# Swapping side chains on a minibinder for corrinoid adenosyltransferase

The starting design is a 63-residue minibinder that rests its first and third helices against a largely helical patch of a Chloroflexota corrinoid adenosyltransferase. All structures and binding outcomes here are computational estimates, and none has been measured.

Target sequence: MFFSRRGDDGFTDLLGGQRLAKESLRIHALGDMDEATSAIGLARALALEADTKAALLHVQKDLYLLMADIATVEGRMAGQQRLAEDAVQQLETIIASFDPRVTIPKEFVATGDSVPGAALDVARAVVRRAERTVTHLFHSGEGANQTMITYLNRLSSLLFGLARFEDTAAGTAPTISKTITQ

Starting binder: SEEEEKAEAVSEMIDKGLEAKTEEEIDEAVDELLEKFGDDPEIAELADFYGNILFRMMLELNQ

The predicted pose of the binder on its target:
Amino acid sequence: MFFSRRGDDGFTDLLGGQRLAKESLRIHALGDMDEATSAIGLARALALEADTKAALLHVQKDLYLLMADIATVEGRMAGQQRLAEDAVQQLETIIASFDPRVTIPKEFVATGDSVPGAALDVARAVVRRAERTVTHLFHSGEGANQTMITYLNRLSSLLFGLARFEDTAAGTAPTISKTITQ
Amino acid sequence: SEEEEKAEAVSEMIDKGLEAKTEEEIDEAVDELLEKFGDDPEIAELADFYGNILFRMMLELNQ
């Protein structure tokens, strides 16, 4: 008979041992990362701008490589980091490409004015939680590294900017709401 | 120790799953873990979690 009382005391004590405690942390980080890729996928499906869609797809592929790196047991495949060495710089380049095109609305626009912007804001919140669990894994000694944390931090910034970019696009594309207010 | 053997078996399943090119290869890795330690409910839960996540990663990384 299987049981479902998973959260009643603590997962690590059921398996014992320091290695199995690290597996519990790794599972938590991978689960949060998987949710983050799904939230980004939803935002990509809803995005209005082709450049937003392209940026989000790039990020989803990076996140799956990052997840594969987290899943890799240290010492078994030494030197086989899957995420590109320059992945953070690539992400920073993408962010820079949007900087001149991101406009903070000057007019009153309620939070969540656009569906794609709202989805991107949700994705950002999920990414921020994943950053915390990956950071926790990093401080446990093994299973994560500083580059992964830096990547997730930059990704939060990208998602913030893309949400504002998409809000502007939606204000133009669903001009119906702005036209109605005239 | 038994706990060390369990941890090694989970690690081996993950390594095989990360190299898998087909769902069948992931299923084989998961089944090997379950044959050894499937009576342990925590190992069964780890096998289910990793089997699902490894399959999604294989699909996304092989496109």

Binder helix 3 supplies most of the contact, covering target Ile27, Leu30, Gly31, Tyr64 and Met67 and forming a salt bridge to target Asp34. Helix 1 reaches target Ala71 and Arg76. Each mutant is built from and compared with the parent sequence, meaning the best binder so far.

## S11A, M57Y and E60M

Binder Ser11 in helix 1 grazes target Arg76. In helix 3, Met57 lies against target Tyr64, which Glu60 only brushes. Does binding survive these swaps intact?

Yes, and it is predicted to improve, so this mutant becomes the parent sequence. In a shifted pose, Ala11 meets target Val73 and Arg76, Tyr57 covers target Tyr64 and Ala68, and Met60 spans target Lys61, Tyr64 and Leu65. Broader nonpolar contact probably helps, though no single swap can claim the gain.

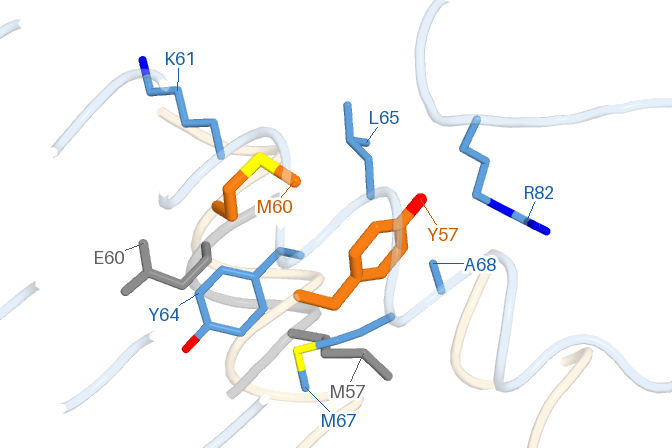
M57Y and E60M near target Lys61, Tyr64, Leu65 and Ala68, with old side chains gray, new ones orange and target residues blue. Each close-up shows one of several predicted models, with close polar atoms joined by dashes; the description keeps to bonds found in a majority of the models.

## E3N, E8D and Y50N

In helix 1, Glu3 skims target Gly16 and Glu8 pairs with target Arg76. Tyr50 in helix 3 hydrogen-bonds to target Glu23 and touches target Leu30. Do these swaps raise, lower or preserve binding?

They lower predicted binding sharply, and no reliable pose emerges. Small, polar asparagine may be a poor partner for target Leu30.

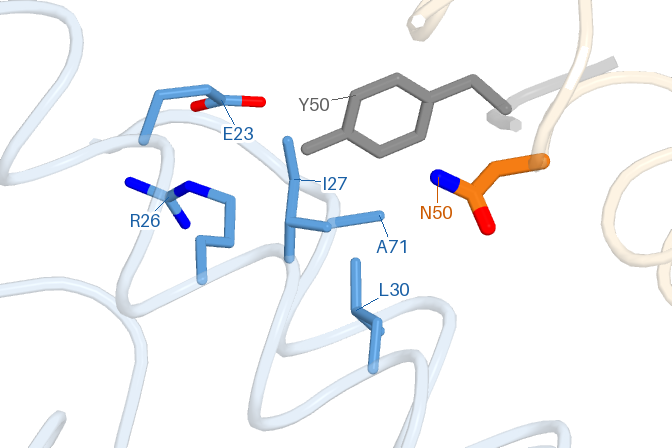
Y50N, overlaid on the parent's pose, near target Glu23, Ile27 and Leu30.

## A11M, D15P and L46M

Binder Ala11 sits against target Val73 and Arg76, Asp15 forms a salt bridge with that arginine, and Leu46 leans on target Ile27. Do these swaps damage the interface?

Yes, predicted binding suffers badly, and the binder cannot be placed with confidence. Proline removes a charge and may distort helix 1, while methionine may crowd position 11.

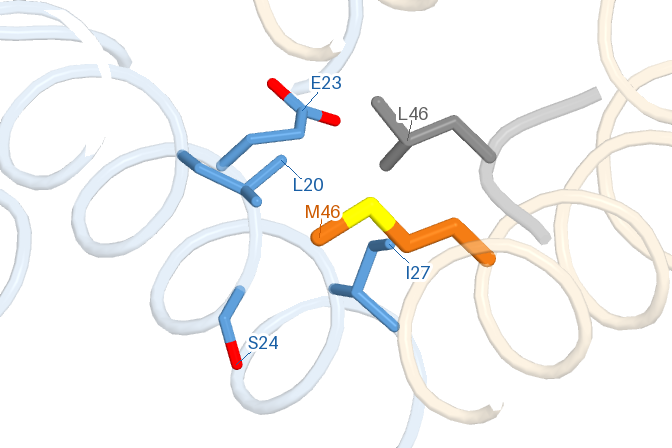
L46M beside target Leu20, Glu23, Ser24 and Ile27.

## D15H, L18A and E42Q

Along helix 1, Asp15 contacts target Arg76 and Met77, and Leu18 touches target Ala68. Glu42 in helix 3 has no regular partner. Do these swaps improve or worsen binding?

They greatly worsen modelled binding, leaving the pose uncertain. Losing an acid beside the arginine while trimming a nonpolar side chain could loosen helix 1.

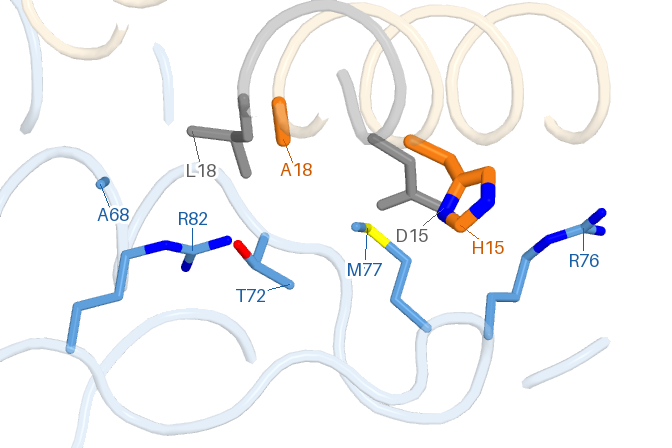
D15H and L18A with target Ala68, Arg76, Met77 and Arg82.

## E8Y, E12Y and R56Y

Binder Glu8 pairs with target Arg76, which Glu12 hardly reaches. Arg56 in helix 3 bridges to target Asp34 and lies along target Tyr64. Before anyone orders this mutant, do the tyrosines hurt binding?

Yes, computed binding suffers heavily, with no dependable pose. Neutral tyrosine cannot replace either salt bridge, which may explain the drop.

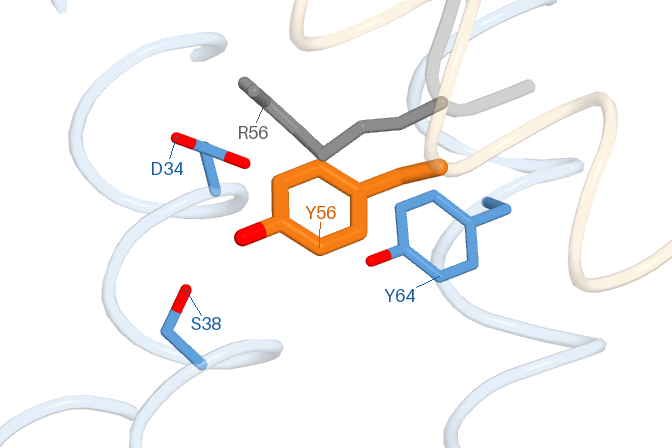
R56Y near target Asp34, Ser38 and Tyr64.

## E8T, A11Q and F49V

Binder Glu8 and Ala11 both engage target Arg76, while Phe49 in helix 3 covers target Ile27, Leu30 and Gly31. What do these swaps do to affinity?

They lower predicted affinity steeply, and the placement is unresolved. Valine may be too short to fill the space over the glycine, and glutamine too large for position 11.

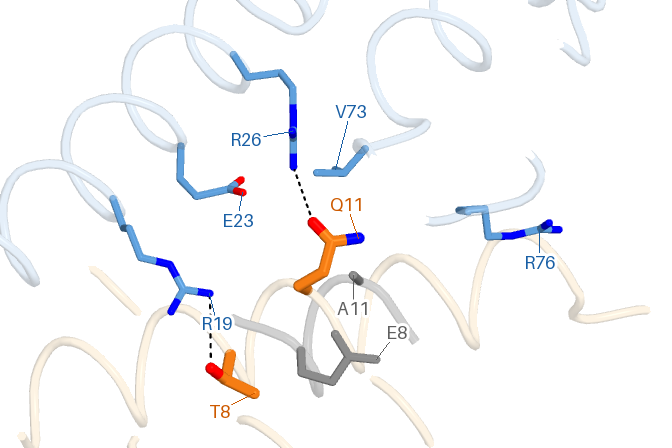
A11Q and E8T near target Glu23, Val73 and Arg76.

## E2L, I14V and L61F

In helix 1, Ile14 touches target Ala71. Glu2 and Leu61, near opposite ends of the binder, make no consistent contact in the parent sequence. Does binding survive these swaps intact?

Yes, and it is expected to improve, so all three carry forward. Leu2 stays off the interface, Val14 keeps target Ala71, and Phe61 reaches target Lys61, Tyr64 and Leu65. The ring's added contact is a plausible cause, although it is not tested alone.

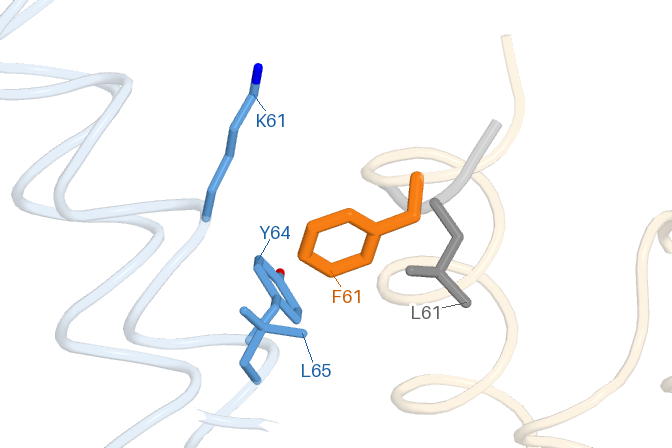
L61F beside target Lys61, Tyr64 and Leu65.

## A11L, E12L and E45Q

Binder Ala11 nestles against target Val73 and Arg76. Glu12 only brushes that arginine, and Glu45 in helix 3 grazes target Leu14. Do these swaps raise, lower or preserve binding?

They lower computed binding substantially, with no trustworthy pose. This again suggests little room at position 11, although the accompanying swaps may contribute.

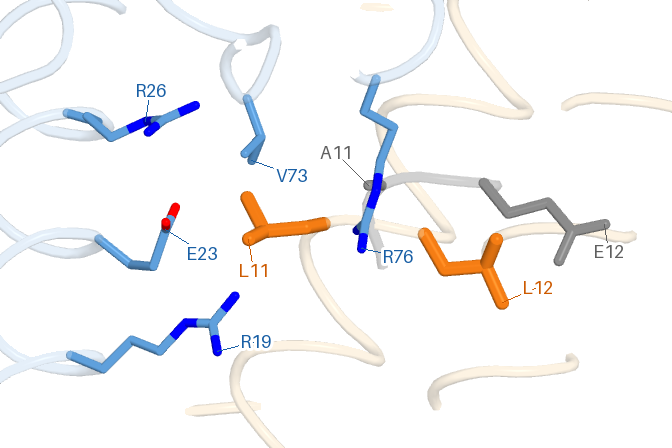
A11L and E12L near target Arg26, Val73 and Arg76.

## E8M, D15E and R56Q

Binder Glu8 and Asp15 form salt bridges with target Arg76, as Arg56 does with target Asp34. Do these swaps damage the interface?

Yes, binding is predicted to suffer. Met8 disengages, Gln56 keeps only target Tyr64, and Glu15 meets target Thr72 close to the like charge of target Glu74. The lost salt bridges are the likely cost, and even an acid longer by one carbon fails to keep its partner here.

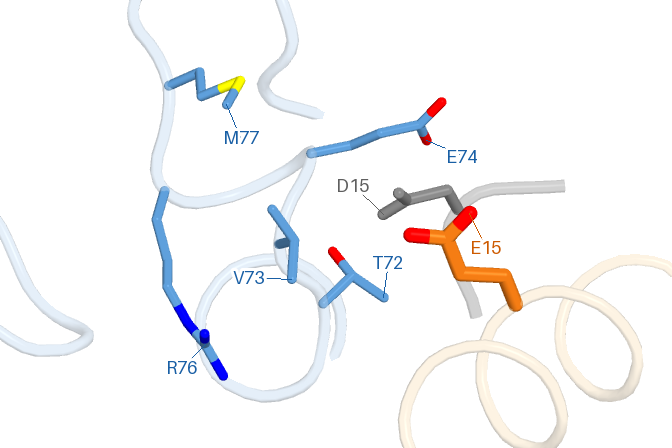
D15E among target Thr72, Glu74, Arg76 and Met77.

## D40E, E42I and Y57L

Binder Asp40 sits in a loop without a steady partner. Glu42 touches target Leu14 and Leu15 and hydrogen-bonds to the backbone of target Leu15 and Gly16. Tyr57 covers target Tyr64, Leu65 and Ala68. Do these swaps improve or worsen binding?

They worsen predicted binding markedly. Glu40 remains unengaged, Ile42 keeps the leucine contacts without the hydrogen bonds, and Leu57 no longer reaches target Leu65. Both losses may matter.

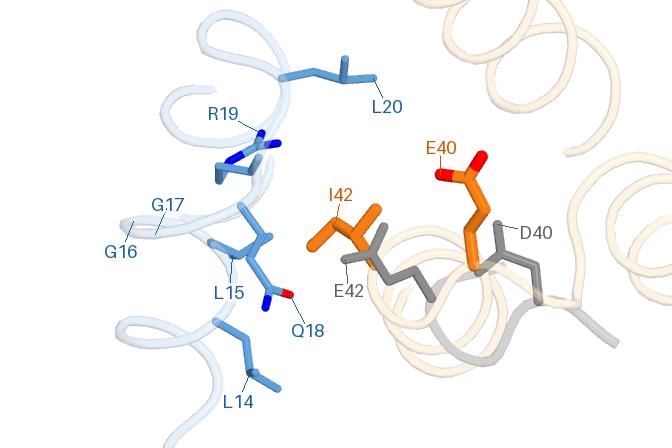
E42I and D40E near target Leu14, Leu15 and Gly16.

## Y57R, M60E and F61L

At the end of helix 3, Tyr57, Met60 and Phe61 cluster around target Tyr64 and its neighbours. Before this mutant goes on an order sheet, do the swaps hurt binding?

Yes, modelled binding suffers. In a different pose, Arg57 touches target Tyr64, Glu60 hydrogen-bonds to it, and Leu61 meets target Lys61 and Tyr64. None reaches target Leu65, suggesting that the hydrogen bond does not repay the lost nonpolar coverage.

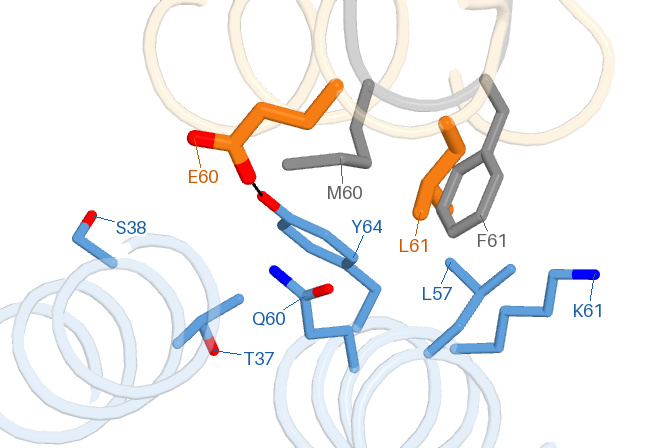
F61L and M60E near target Gln60, Lys61 and Tyr64, with the old binder overlaid on the new pose.

## E12D, F49W and F61Y

Binder Glu12 skims target Arg76, Phe49 covers target Ile27, Leu30 and Gly31, and Phe61 rests on target Lys61, Tyr64 and Leu65. What do these swaps do to affinity?

They greatly lower expected affinity. The pose shifts, and Asp12 gains a salt bridge to target Arg76. However, Trp49 trades target Ile27 and Gly31 for Asp34 and Met67, Tyr61 loses target Tyr64, and binder Tyr50 releases target Glu23. The larger rings may unseat helix 3.

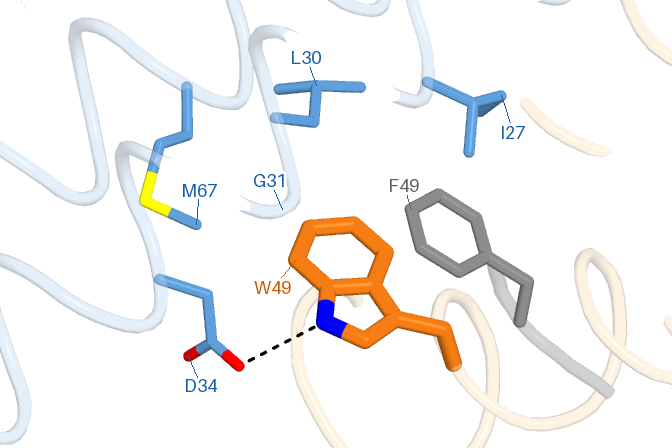
F49W among target Ile27, Leu30, Gly31, Asp34 and Met67.

## D15E, L18A and E45L

Binder Asp15 pairs with target Arg76, Leu18 touches target Ala68 and Arg82, and Glu45 scarcely reaches target Leu14. Does binding survive these swaps intact?

No, it is predicted to weaken severely, and no convincing pose appears. As before, changing positions 15 and 18 together may undermine the hold of helix 1.

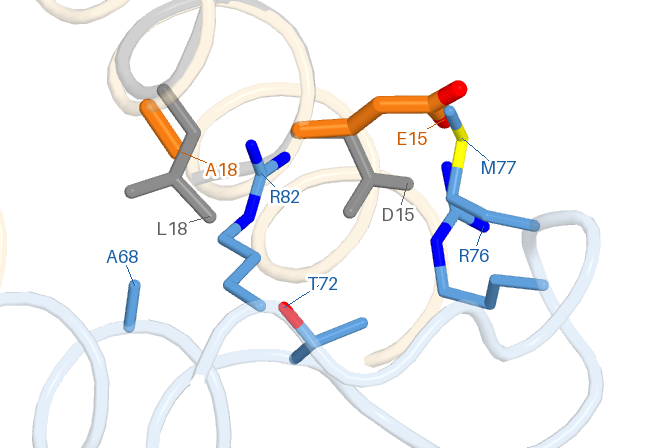
D15E and L18A, overlaid on the parent's pose, near target Ala68, Arg76 and Arg82.

## E19A, D48E and Y50M

Glu19 in helix 1 bridges to target Arg82. In helix 3, Asp48 has no lasting contact, while Tyr50 hydrogen-bonds to target Glu23 and touches target Leu30. Do these swaps raise, lower or preserve binding?

They raise predicted binding greatly, making this mutant the parent sequence. The binder adopts a different pose, with Met50 against target Leu30 and Ala71, and neither Ala19 nor Glu48 steadily engaged. Flexible, nonpolar methionine may permit a fit that outweighs the lost polar contacts, but the other swaps could also favor the move.

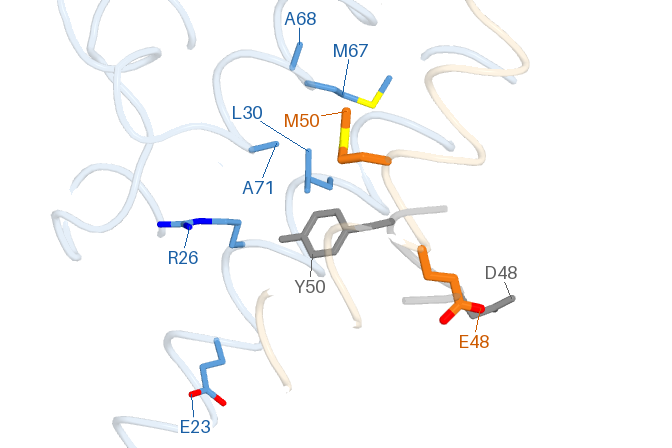
Y50M and D48E near target Glu23, Leu30, Met67 and Ala71.

## A11K, L46S and M50L

Binder Ala11 now meets target Thr72. Leu46 and Met50 share target Ala71, and Met50 also reaches target Leu30. Do these swaps damage the interface?

Yes, computed binding suffers greatly. As the pose shifts, Lys11 only skims target Thr72 and Arg82, Ser46 grazes target Ile27, and Leu50 keeps target Ala71 but loses Leu30. Thinner nonpolar packing and bulk at position 11 are plausible causes.

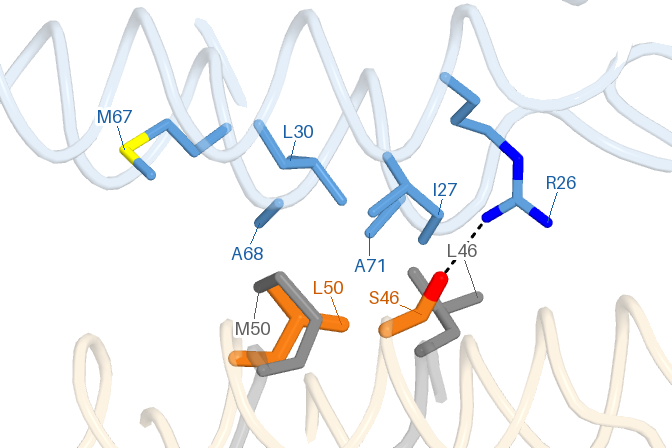
M50L and L46S near target Ile27, Leu30 and Ala71.

## D15N, Y57R and F61Y

Binder Asp15 now pairs with target Arg82. Tyr57 covers target Lys61, Tyr64 and Leu65, while Phe61 spans target Leu57, Gln60, Lys61 and Tyr64. Do these swaps improve or worsen binding?

They worsen predicted binding. Asn15 offers a hydrogen bond in place of the salt bridge, Arg57 keeps only target Tyr64, and Tyr61 only target Lys61. More polar side chains seem less suited to this end of helix 3.

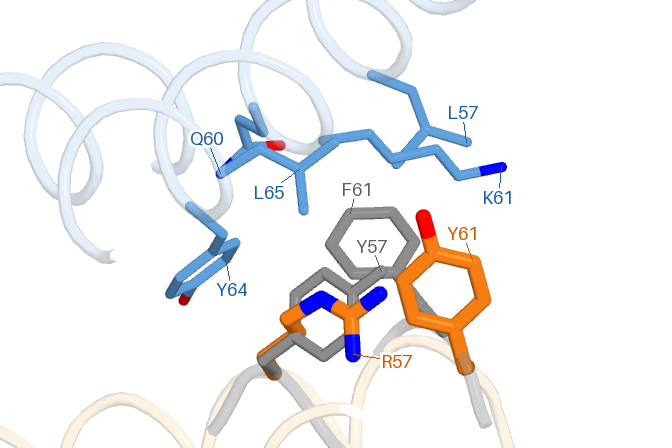
F61Y and Y57R beside target Leu57, Gln60, Lys61, Tyr64 and Leu65.

## What this target wants from a binder

The best design is the E19A, D48E and Y50M mutant, which also inherits S11A, M57Y, E60M, E2L, I14V and L61F. It is predicted to bind far better than the start, through a confidently modelled interface.

Final binder: SLEEEKAEAVAEMVDKGLAAKTEEEIDEAVDELLEKFGDDPEIAELAEFMGNILFRYMLMFNQ

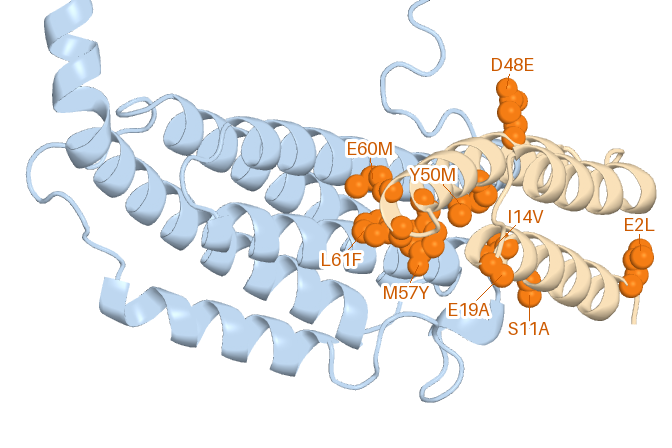
The final complex, with the target pale blue, the binder pale orange and side chains that differ from the start as orange spheres.

The predictions favor a largely nonpolar face on binder helix 3. Phe49 covers target Leu30 and Gly31, Leu46 and Met50 meet target Ala71, and Ile53 reaches target Met67. Farther along, aromatic Tyr57 and Phe61 join flexible Met60 around target Tyr64.

On helix 1, they favor small Ala11 against target Thr72, with nonpolar Val14 and Leu18 alongside. Salt bridges complete the fit, linking binder Asp15 to a target arginine (Arg82 in the final pose) and binder Arg56 to target Asp34.

The predictions discourage enlarging binder position 11, replacing Asp15 or Arg56, trimming Leu18, resizing Phe49, putting small polar residues at 46 or 50, and giving up Tyr57 or Phe61. Because the swaps come in groups, each preference is an inference from mutants with several changes.